# Reshaping an antibody interface against a Pseudomonas type 1 fimbrial protein

A protein loop rich in glycine and serine offers few side chains to grip and leaves polar backbone groups exposed. A binder must cover the available nonpolar surface while replacing the hydrogen bonds those groups make with water. That is the problem this type 1 fimbrial protein, from an unclassified Pseudomonas, poses for an antibody Fv. All structures and binding effects here come from computed models of the complex, not from measurement.

Target: MRAIPCEKVEANGRVLTVSLRLDPIGPVIDATNGVLSLTPGAGTATGVGLQVLHLSGGPWMLSQNQLLNTVLGPGTTSLNIPMSARYLQTASTITPGTANAVATYTIIYQ

Starting antibody: VH: DVQLQQSGAELVRPGASVKLSCKASGYNFLYHVIHWVKQTPVHGLEWIGAILPGLDQTAYSQKFKGKATKTADKSSSTAYMELRSLTSEDSAVYYCTIQDPDTGTQAYWGQGTLVTVSS VL: DIVMTQSPKSMSMSVGERVTLSCKASENVNNYISWYQQKPEQSPKLLIYGASNRHTGVPDRFTGSGSATDFTLTLSSVQAEDLADYYCGQNFGDPITFGAGTKLELK

Predicted complex (target, then binder):
């Protein structure tokens, strides 16, 4: 995930912690392991989900605030949230097709 | 055959900086996350951070923000880590490792680079 | 940070013995545990990923098990070449963290 603009940092030199929450739009295969269902439709692949990961290889838990390994200080103008994704087999057989997934995000400053 | 060749041992003075290198071969450098890990007798293995060279994405352990900076040179398939403002606590063996994209684990390790900070 | 606690700190054994090494996480890490072997003067080598899957080329005498917070590495019949330090590491949560290791020595 590329940089997200920072809209607010406190001017008093305070450092803000940042959390991100990913909320699936549709059904979720495995929220704790960050596994999204594919967007349904004709021609959509079956037997796979899309796993969202931290760059470190660990799962991005869905529907929970995930504390980012970063802080915001005075003068910060952008926030970069590194993520990766992989397809994960969820059934004994896979059929090919389109493989899109969607989630909403919420950034929490503290 | 995946290989990581790290730069040679460094003997440096407190306050200096050092830039370590990790040359990768045998896989597509742009698509695999490279991690850096510090090893000392006192603290054992400590994760410093990671870089995905194809997208220039980085992640750092909070402990090492401000101490370590990771970069990558795509044309030479080489990852770099610069350590600044060195102290005796930075004396360690530093490893680069490649994350396996299928498992998310540190499957391949370089040979390590010894950094000794001494006055 | 998720703390990984390994026990015992060291152990001595004879060739052919069955050995069990423990790794406990301070929080649930599901199966995001890897085991590494480090021989003297060498870099760590991956043995087990995903708590129980052997990395390519790892002998089947190495078996990983456990989930959530309690994990074990079992050597069914220790060989002389297994003299090393053994580390567990978790990558469920950032930062990645490792246990302090278990030193395996031969009698």
């Amino acid at each position: 995930m590329r940089a997200i603009p920072c809209e607010k940092v406190e001017a008093n030199g305070r450092v803000l912690t940042v959390s991100l929450r990913l909320d699936p739009i549709g059904p979720v295969i495995d929220a704790t392991n960050g596994v999204l269902s594919l967007t349904p439709g004709a021609g959509t692949a079956t037997g796979v989900g899309l796993q969202v990961l931290h760059l470190s290889g660990g799962p991005w838990m869905l529907s929970q605030n995930q504390l980012l390994n970063t802080v915001l200080g005075p003068g910060t103008t952008s926030l970069n949230i590194p993520m990766s994704a992989r397809y994960l087999q969820t059934a004994s057989t896979i059929t090919p097709g389109t493989a899109n997934a969607v989630a909403t995000y919420t950034i929490i400053y503290q | 055959d995946v290989q990581l060749q790290q730069s040679g041992a460094e003997l440096v003075r407190p306050g200096a900086s050092v830039k370590l290198s990790c040359k990768a071969s045998g896989y597509n450098f742009l698509y695999h996350v490279i991690h850096w890990v510090k090893q000392t007798p006192v603290h054992g293995l400590e994760w410093i951070g990671a870089i995905l060279p194809g997208l220039d994405q980085t992640a750092y352990s909070q402990k090492f923000k401000g101490k370590a900076t990771k970069t990558a040179d795509k044309s030479s398939s080489t990852a770099y880590m610069e350590l600044r403002s060195l102290t005796s606590e930075d004396s360690a063996v530093y490893y680069c490792t490649i994350q396996d994209p299928d498992t998310g684990t540190q499957a391949y390790w370089g040979q390590g680079t010894l950094v000794t900070v001494s006055s | 940070d998720i703390v990984m606690t390994q026990s015992p700190k060291s152990m001595s054994m004879s060739v052919g013995e069955r050995v069990t090494l423990s790794c406990k996480a301070s929080e649930n890490v599901n199966n995001y545990i890897s085991w590494y072997q480090q021989k003297p003067e060498q870099s760590p080598k991956l043995l087990i990923y995903g708590a129980s899957n052997r990395h390519t080329g790892v002998p089947d005498r190495f078996t990983g098990s456990g989930s959530a917070t309690d994990f074990t590495l079992t050597l069914s019949s220790v060989q002389a070449e297994d003299l090393a330090d053994y580390y567990c590491g978790q990558n469920f949560g950032d930062p990645i963290t490792f246990g302090a290791g278990t030193k395996l020595e031969l009698k």

Numbering is sequential along each chain. Antibody residues are marked heavy-chain or light-chain, and all others belong to the target, whose H54–P59 loop lies at the center of the site. Each variant is built on and compared with the template, the best design so far.

## Heavy-chain I51F

Heavy-chain I51, in CDR-H2, only grazes L55. With I51F, predicted affinity is essentially unchanged, and the template stays. The ring gets no better hold on L55, so the extra bulk apparently adds little.

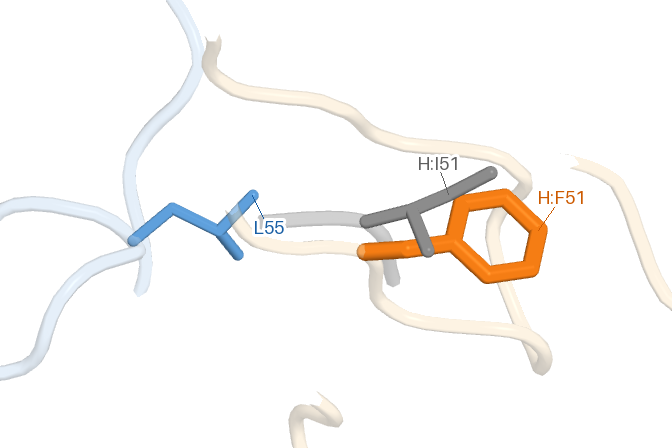
Heavy-chain I51F beside L55, with the old side chain gray, the new one orange and target residues blue. Only one of the repeated predictions is pictured each time, with dashes for its possible hydrogen bonds; the discussion ignores those that don't recur across predictions.

## Heavy-chain G104L

In CDR-H3, heavy-chain G104 lies at the edge of contact with S56 and G57. G104L is predicted to improve binding and becomes the template. Leucine settles against L53, G57 and R86, probably burying nonpolar surface that glycine has no side chain to reach.

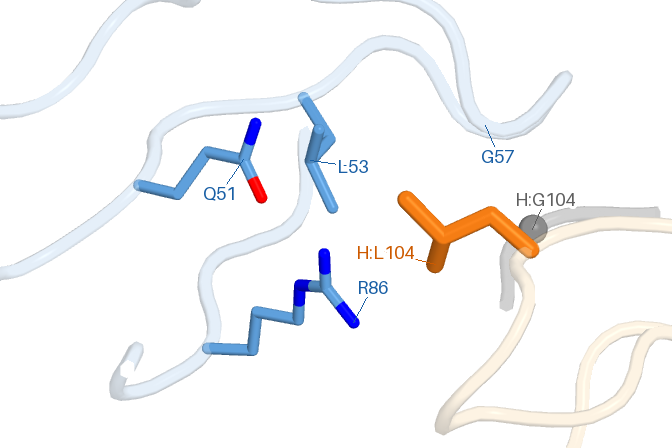
Heavy-chain G104L with Q51, L53, G57 and R86.

## Light-chain D94E

Light-chain D94, in CDR-L3, rests against H54 and hydrogen-bonds to S56. D94E ranks level with the template and is set aside. The longer acid keeps the S56 bond but leans on S56 instead of H54, while light-chain N30 loses its bond to N33.

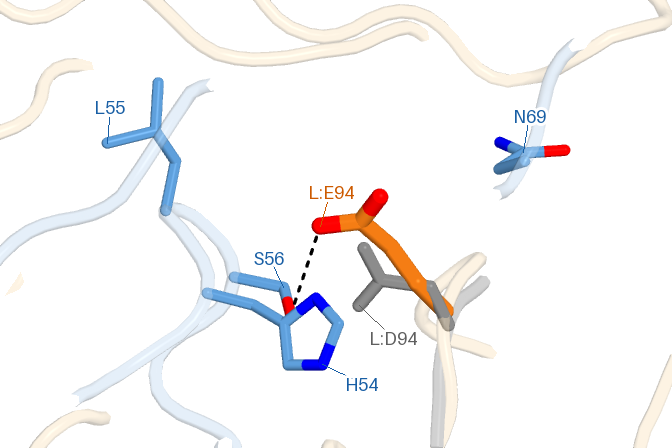
Light-chain D94E with H54, L55, S56 and N69.

## Heavy-chain L104F, light-chain F92P and D94N

Heavy-chain L104 covers L53, G57 and R86; light-chain F92 touches T32, P59 and M61; and light-chain D94 engages H54 and S56. Replacing all three brings a large predicted loss. No reliable binding arrangement emerges, so the added bulk, backbone constraint and removed charge cannot be judged separately.

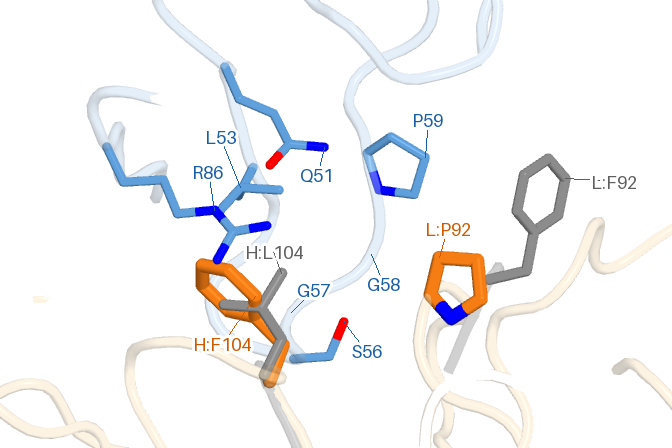
Heavy-chain L104F and light-chain F92P, overlaid on the template's pose near L53, P59 and R86.

## Heavy-chain L52D, light-chain N91G and D94E

Heavy-chain L52 contacts L55, light-chain N91 bonds to the S56 and G58 backbone, and light-chain D94 meets H54 and S56. The combination leaves predicted affinity about the same and is not kept. Aspartate largely lets go of L55, but glutamate holds S56 and glycine retains the G58 bond, which needs only backbone atoms.

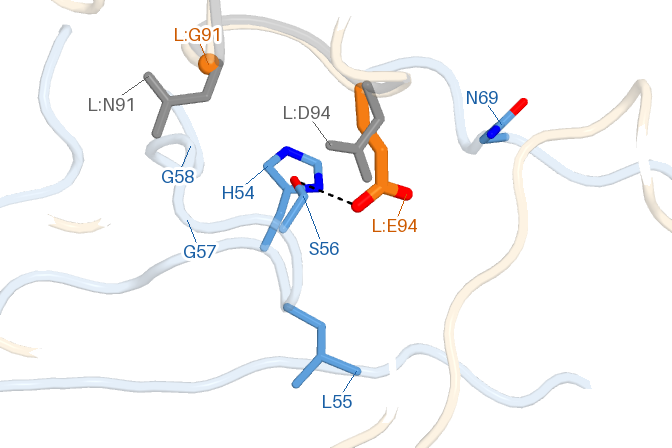
Light-chain D94E and N91G along H54–G58, with N69.

## Light-chain N91S

Here light-chain N91, with its bonds to S56 and G58, is replaced alone. N91S is predicted to be neutral, leaving the template in place. The G58 bond survives and light-chain D94 gains one to H54, suggesting that the lost S56 bond is dispensable or compensated.

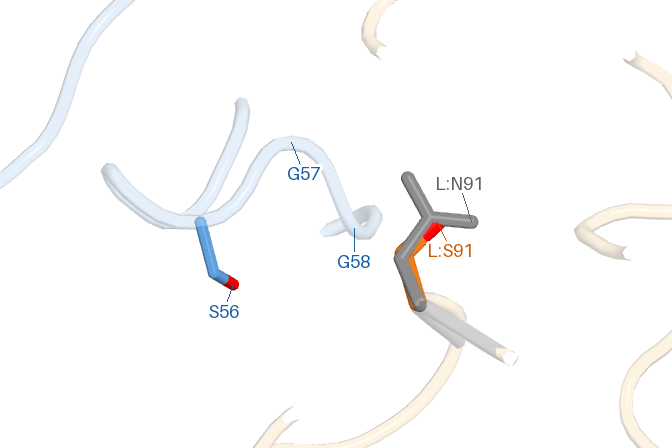
Light-chain N91S with S56, G57 and G58.

## Heavy-chain L104Y, light-chain N30S and I96N

Heavy-chain L104 lies against L53, G57 and R86, light-chain N30 bonds to N33, and light-chain I96 abuts S56. This variant ranks far lower. Tyrosine keeps leucine's partners, serine scarcely reaches N33, and asparagine bonds to the S56 backbone as light-chain N91 loses its own bond there. Weaker anchoring at N33 or new polarity beside S56 may contribute.

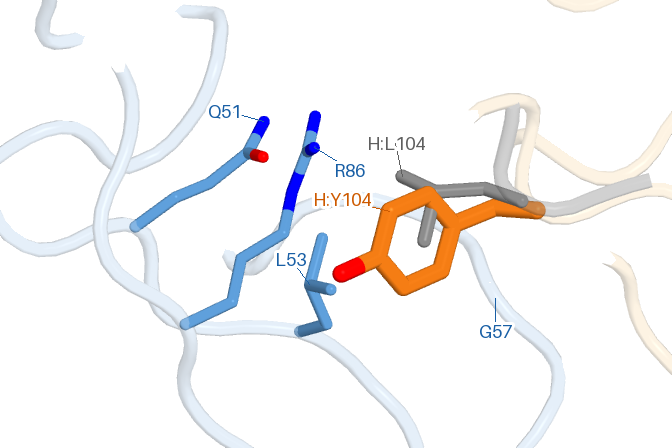
Heavy-chain L104Y with Q51, L53, G57 and R86.

## Heavy-chain P101Q and D102E, light-chain D94L

Heavy-chain P101 and D102 bond to R86 through their backbones, while light-chain D94 holds H54 and S56. Together the replacements are predicted to impair binding severely, and the model cannot place the antibody with confidence. Leucine's inability to hydrogen-bond through its side chain is one possible cause, disturbance of CDR-H3 another.

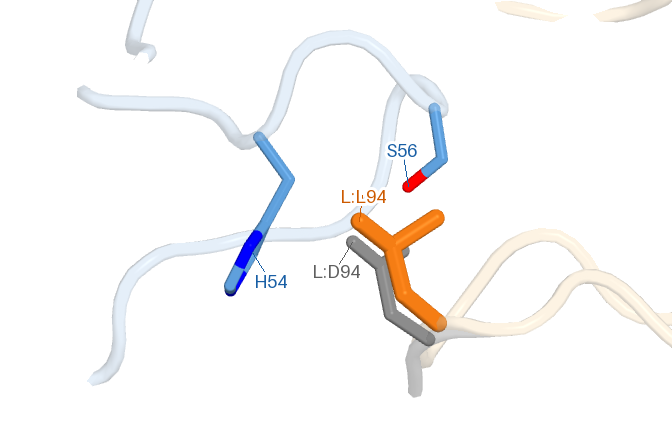
Light-chain D94L, overlaid on the template's pose beside H54 and S56.

## Heavy-chain A50M

Heavy-chain A50, in CDR-H2, now just brushes L55. A50M makes no appreciable predicted difference and is dropped. Methionine reaches L55 and S56, but heavy-chain Q57 loses P82 and heavy-chain A59 loses L55, so gains and losses may cancel.

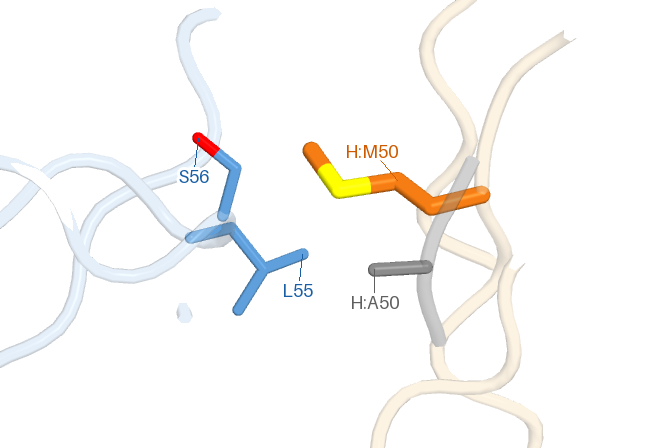
Heavy-chain A50M with L55 and S56.

## Heavy-chain V33P and P101K, light-chain Y32S

Heavy-chain V33 skims L55, and heavy-chain P101 bonds to R86. Light-chain Y32, in CDR-L1, bonds to N33 and Q51 and covers G58 and P59. Predicted affinity is lower for this variant. The new proline contacts L55, but lysine and serine hardly reach R86 and P59, respectively. Removing the ring is a plausible cost, though not an isolated one.

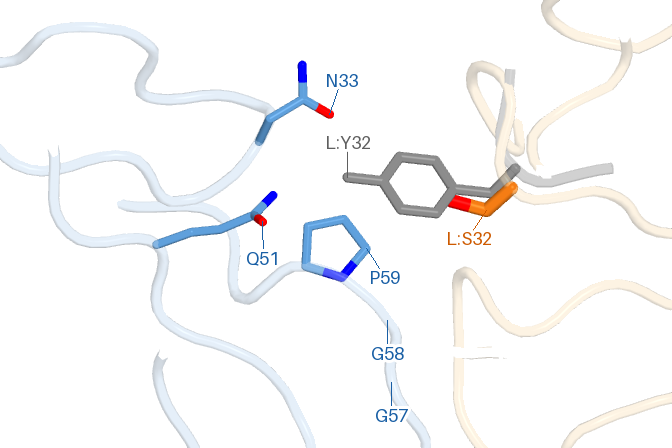
Light-chain Y32S with N33, Q51 and G57–P59.

## Light-chain N30R, Y32F and D94E

In the template, light-chain N30 bonds to N33, light-chain Y32 spans N33, Q51, G58 and P59, and light-chain D94 meets H54 and S56. The replacements give a predicted gain, and all three enter the template. Arginine bonds to both N33 and the T32 backbone. Phenylalanine stays against P59 without tyrosine's hydrogen bonds, and glutamate reaches the L55 and S56 backbone. Longer reach to backbone groups may explain the gain, but D94E alone is neutral and no single replacement can claim it.

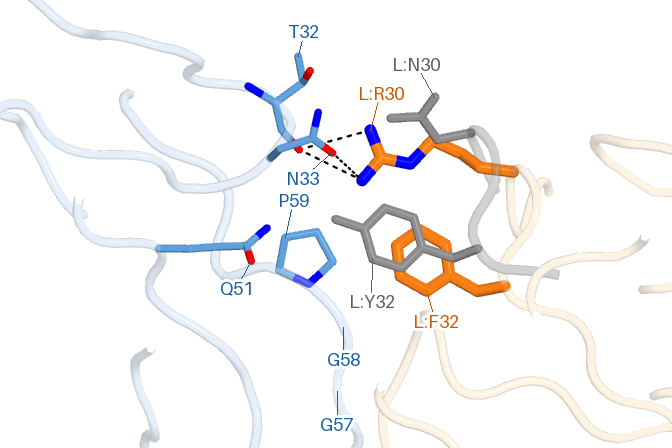
Light-chain Y32F and N30R with T32, N33, Q51 and P59.

## Heavy-chain A50F and T58I, light-chain F92L

Heavy-chain A50 now contacts L55, heavy-chain T58 grazes L55 and P82, and light-chain F92 rests on P59. The variant is predicted to diminish binding sharply. Phenylalanine spreads across L55, S56 and P82, leucine touches P59 and M61, and isoleucine finds no stable partner. Heavy-chain V33, L52 and Q57 lose contacts with L55, S84 and M83, respectively, perhaps because the new ring crowds them.

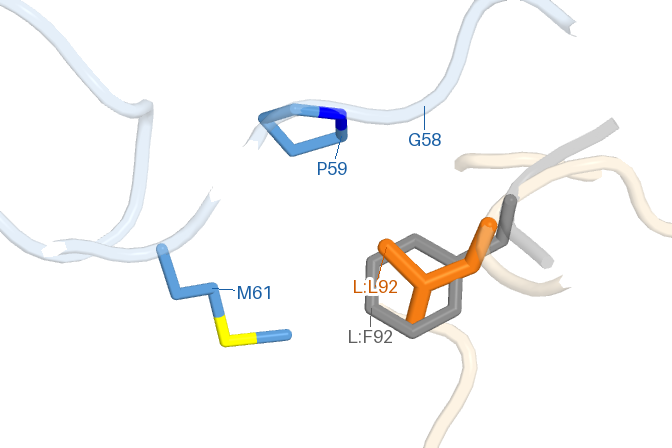
Light-chain F92L with G58, P59 and M61.

## Light-chain E94N

Light-chain E94 lies against H54 and S56 and bonds to the L55 and S56 backbone. E94N alone produces a large predicted loss, with no dependable pose. Asparagine is shorter and uncharged. Since similarly short aspartate is tolerated in earlier templates, the missing charge is the likelier cause.

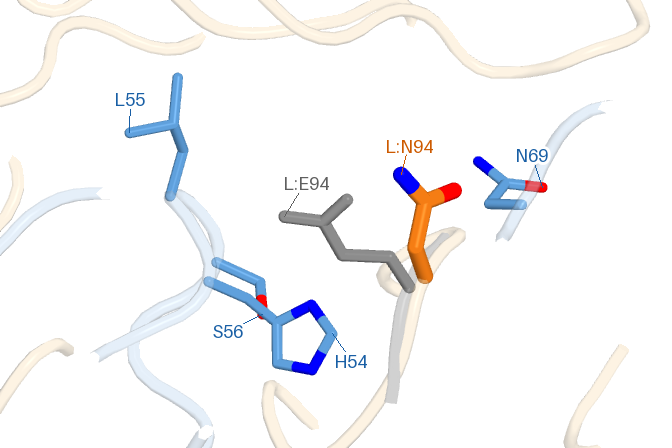
Light-chain E94N, overlaid on the template's pose near H54–S56 and N69.

## Light-chain R30H, N91Y and E94L

Light-chain R30 bonds to T32 and N33, light-chain N91 to S56 and G58, and light-chain E94 to L55 and S56. Predicted affinity is far lower, and the pose is again uncertain. This fits a need for the acid, although the other replacements may also hurt.

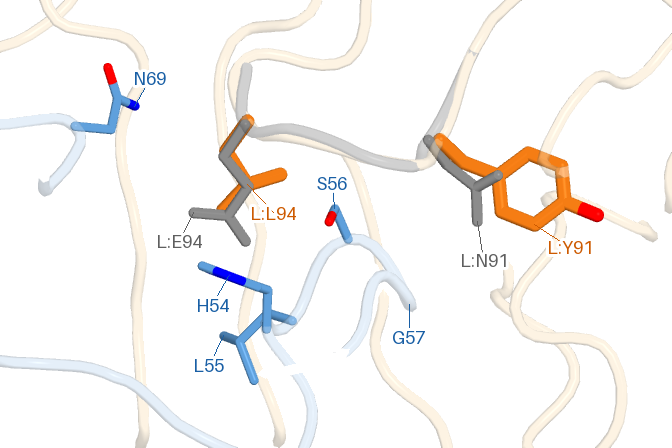
Light-chain E94L and N91Y, overlaid on the template's pose near H54–G57 and N69.

## Light-chain P95S

Light-chain P95, in CDR-L3, makes only glancing contact with N69. P95S is predicted to boost binding and joins the template. Serine hydrogen-bonds to N69, light-chain E94 trades its L55 and S56 bonds for the N69 backbone, and the light-chain G93 backbone picks up S56. Removing proline probably lets the loop resettle while supplying a polar partner for N69.

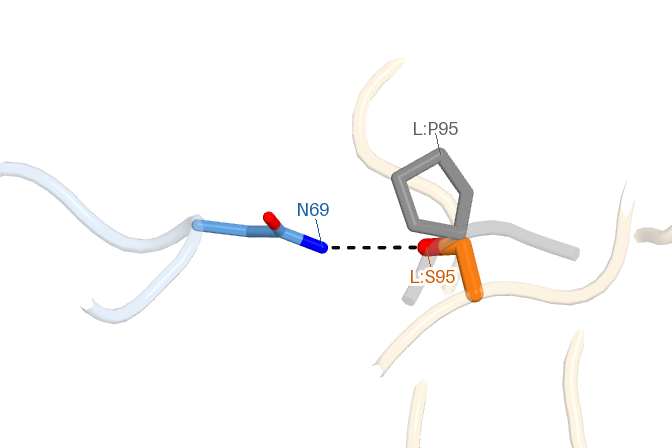
Light-chain P95S beside N69.

## Heavy-chain P101L

Heavy-chain P101 meets R86 through a backbone hydrogen bond. P101L ranks alongside the template and is not adopted. The bond persists, and leucine apparently finds nothing further to grip.

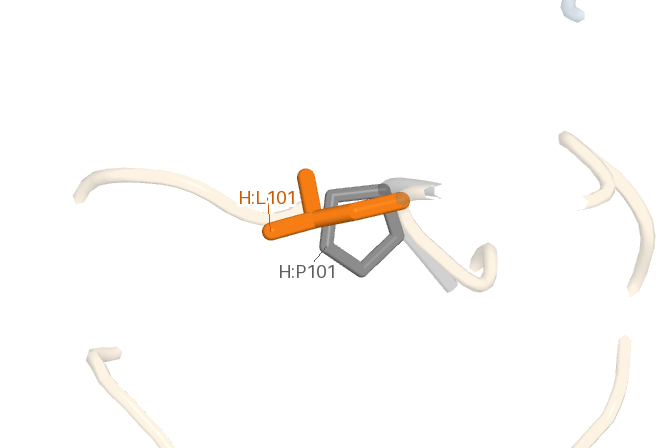
Heavy-chain P101L, with no target residue close enough to draw.

## Heavy-chain Q57M, light-chain N91L and I96L

Heavy-chain Q57 touches M1 and L55 and bonds to the M83 backbone. Light-chain N91 bonds to S56 and G58, and light-chain I96 abuts S56. The variant ranks lower. Both leucines stay against the target loop, while methionine contacts L55 and P82 but gives up M1 and M83. Losing the amide's bond to M83 may be part of the cost.

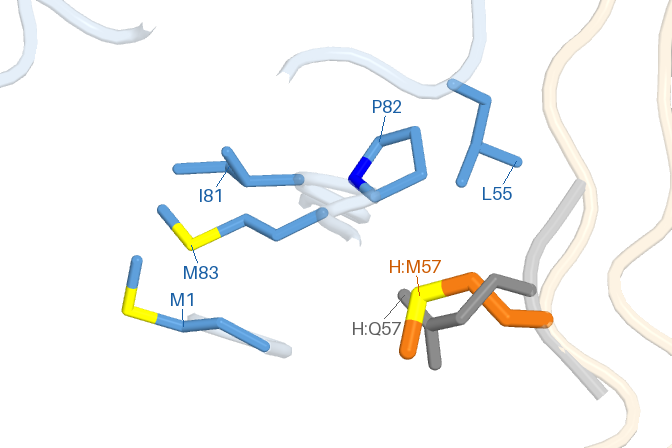
Heavy-chain Q57M with M1, L55 and I81–M83.

## Heavy-chain P101G

This replacement strips the side chain from heavy-chain P101, whose backbone bonds to R86. Predicted binding holds steady, and the template stays. Glycine keeps the bond just as leucine does, suggesting that backbone placement is what matters.

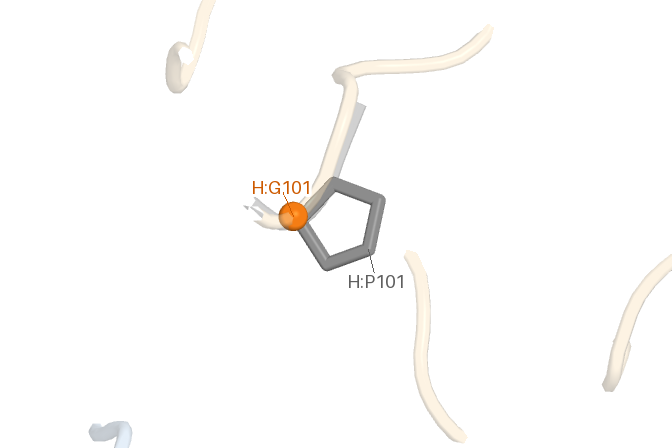
Heavy-chain P101G, with no target residue near enough to show.

## What this target wants from a binder

The best design carries heavy-chain G104L and light-chain N30R, Y32F, D94E and P95S. It ranks far above the start, with a confidently modelled interface.

Final antibody: VH: DVQLQQSGAELVRPGASVKLSCKASGYNFLYHVIHWVKQTPVHGLEWIGAILPGLDQTAYSQKFKGKATKTADKSSSTAYMELRSLTSEDSAVYYCTIQDPDTLTQAYWGQGTLVTVSS VL: DIVMTQSPKSMSMSVGERVTLSCKASENVRNFISWYQQKPEQSPKLLIYGASNRHTGVPDRFTGSGSATDFTLTLSSVQAEDLADYYCGQNFGESITFGAGTKLELK

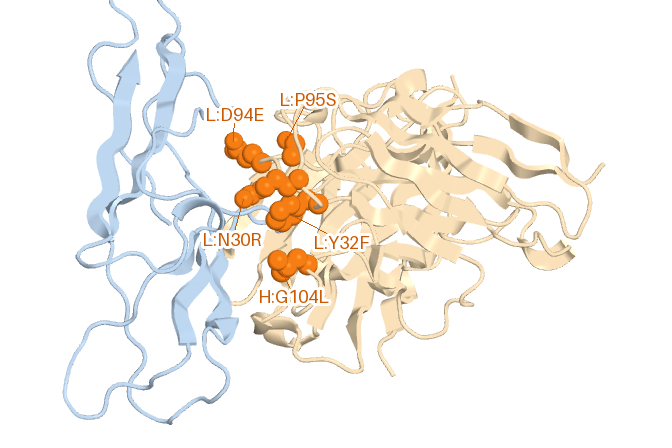
The final complex, with the target pale blue, the antibody pale orange and side chains that differ from the start as orange spheres.

The predictions favor nonpolar cover around the target loop: leucine at heavy-chain 104 against L53, G57 and R86, aromatic rings at light-chain 32 and 92 against P59, and compact heavy-chain V33, A50 and A59 around L55.

They also favor an acid at light-chain 94 near H54 and serine at light-chain 95 for N69. Arginine at light-chain 30 for T32 and N33, and glutamine at heavy-chain 57 for M83, have support only from combined replacements. Light-chain 91 and heavy-chain 101 appear to work mainly through their backbones, and both tolerate glycine, the former tested in combination.

The clearest thing to avoid is removing the charge at light-chain 94. Extra bulk near L55 brings no predicted benefit, and aromatics at heavy-chain 50 or 104 or large side chains at light-chain 91 deserve caution, since they appear only in lower-ranking combinations.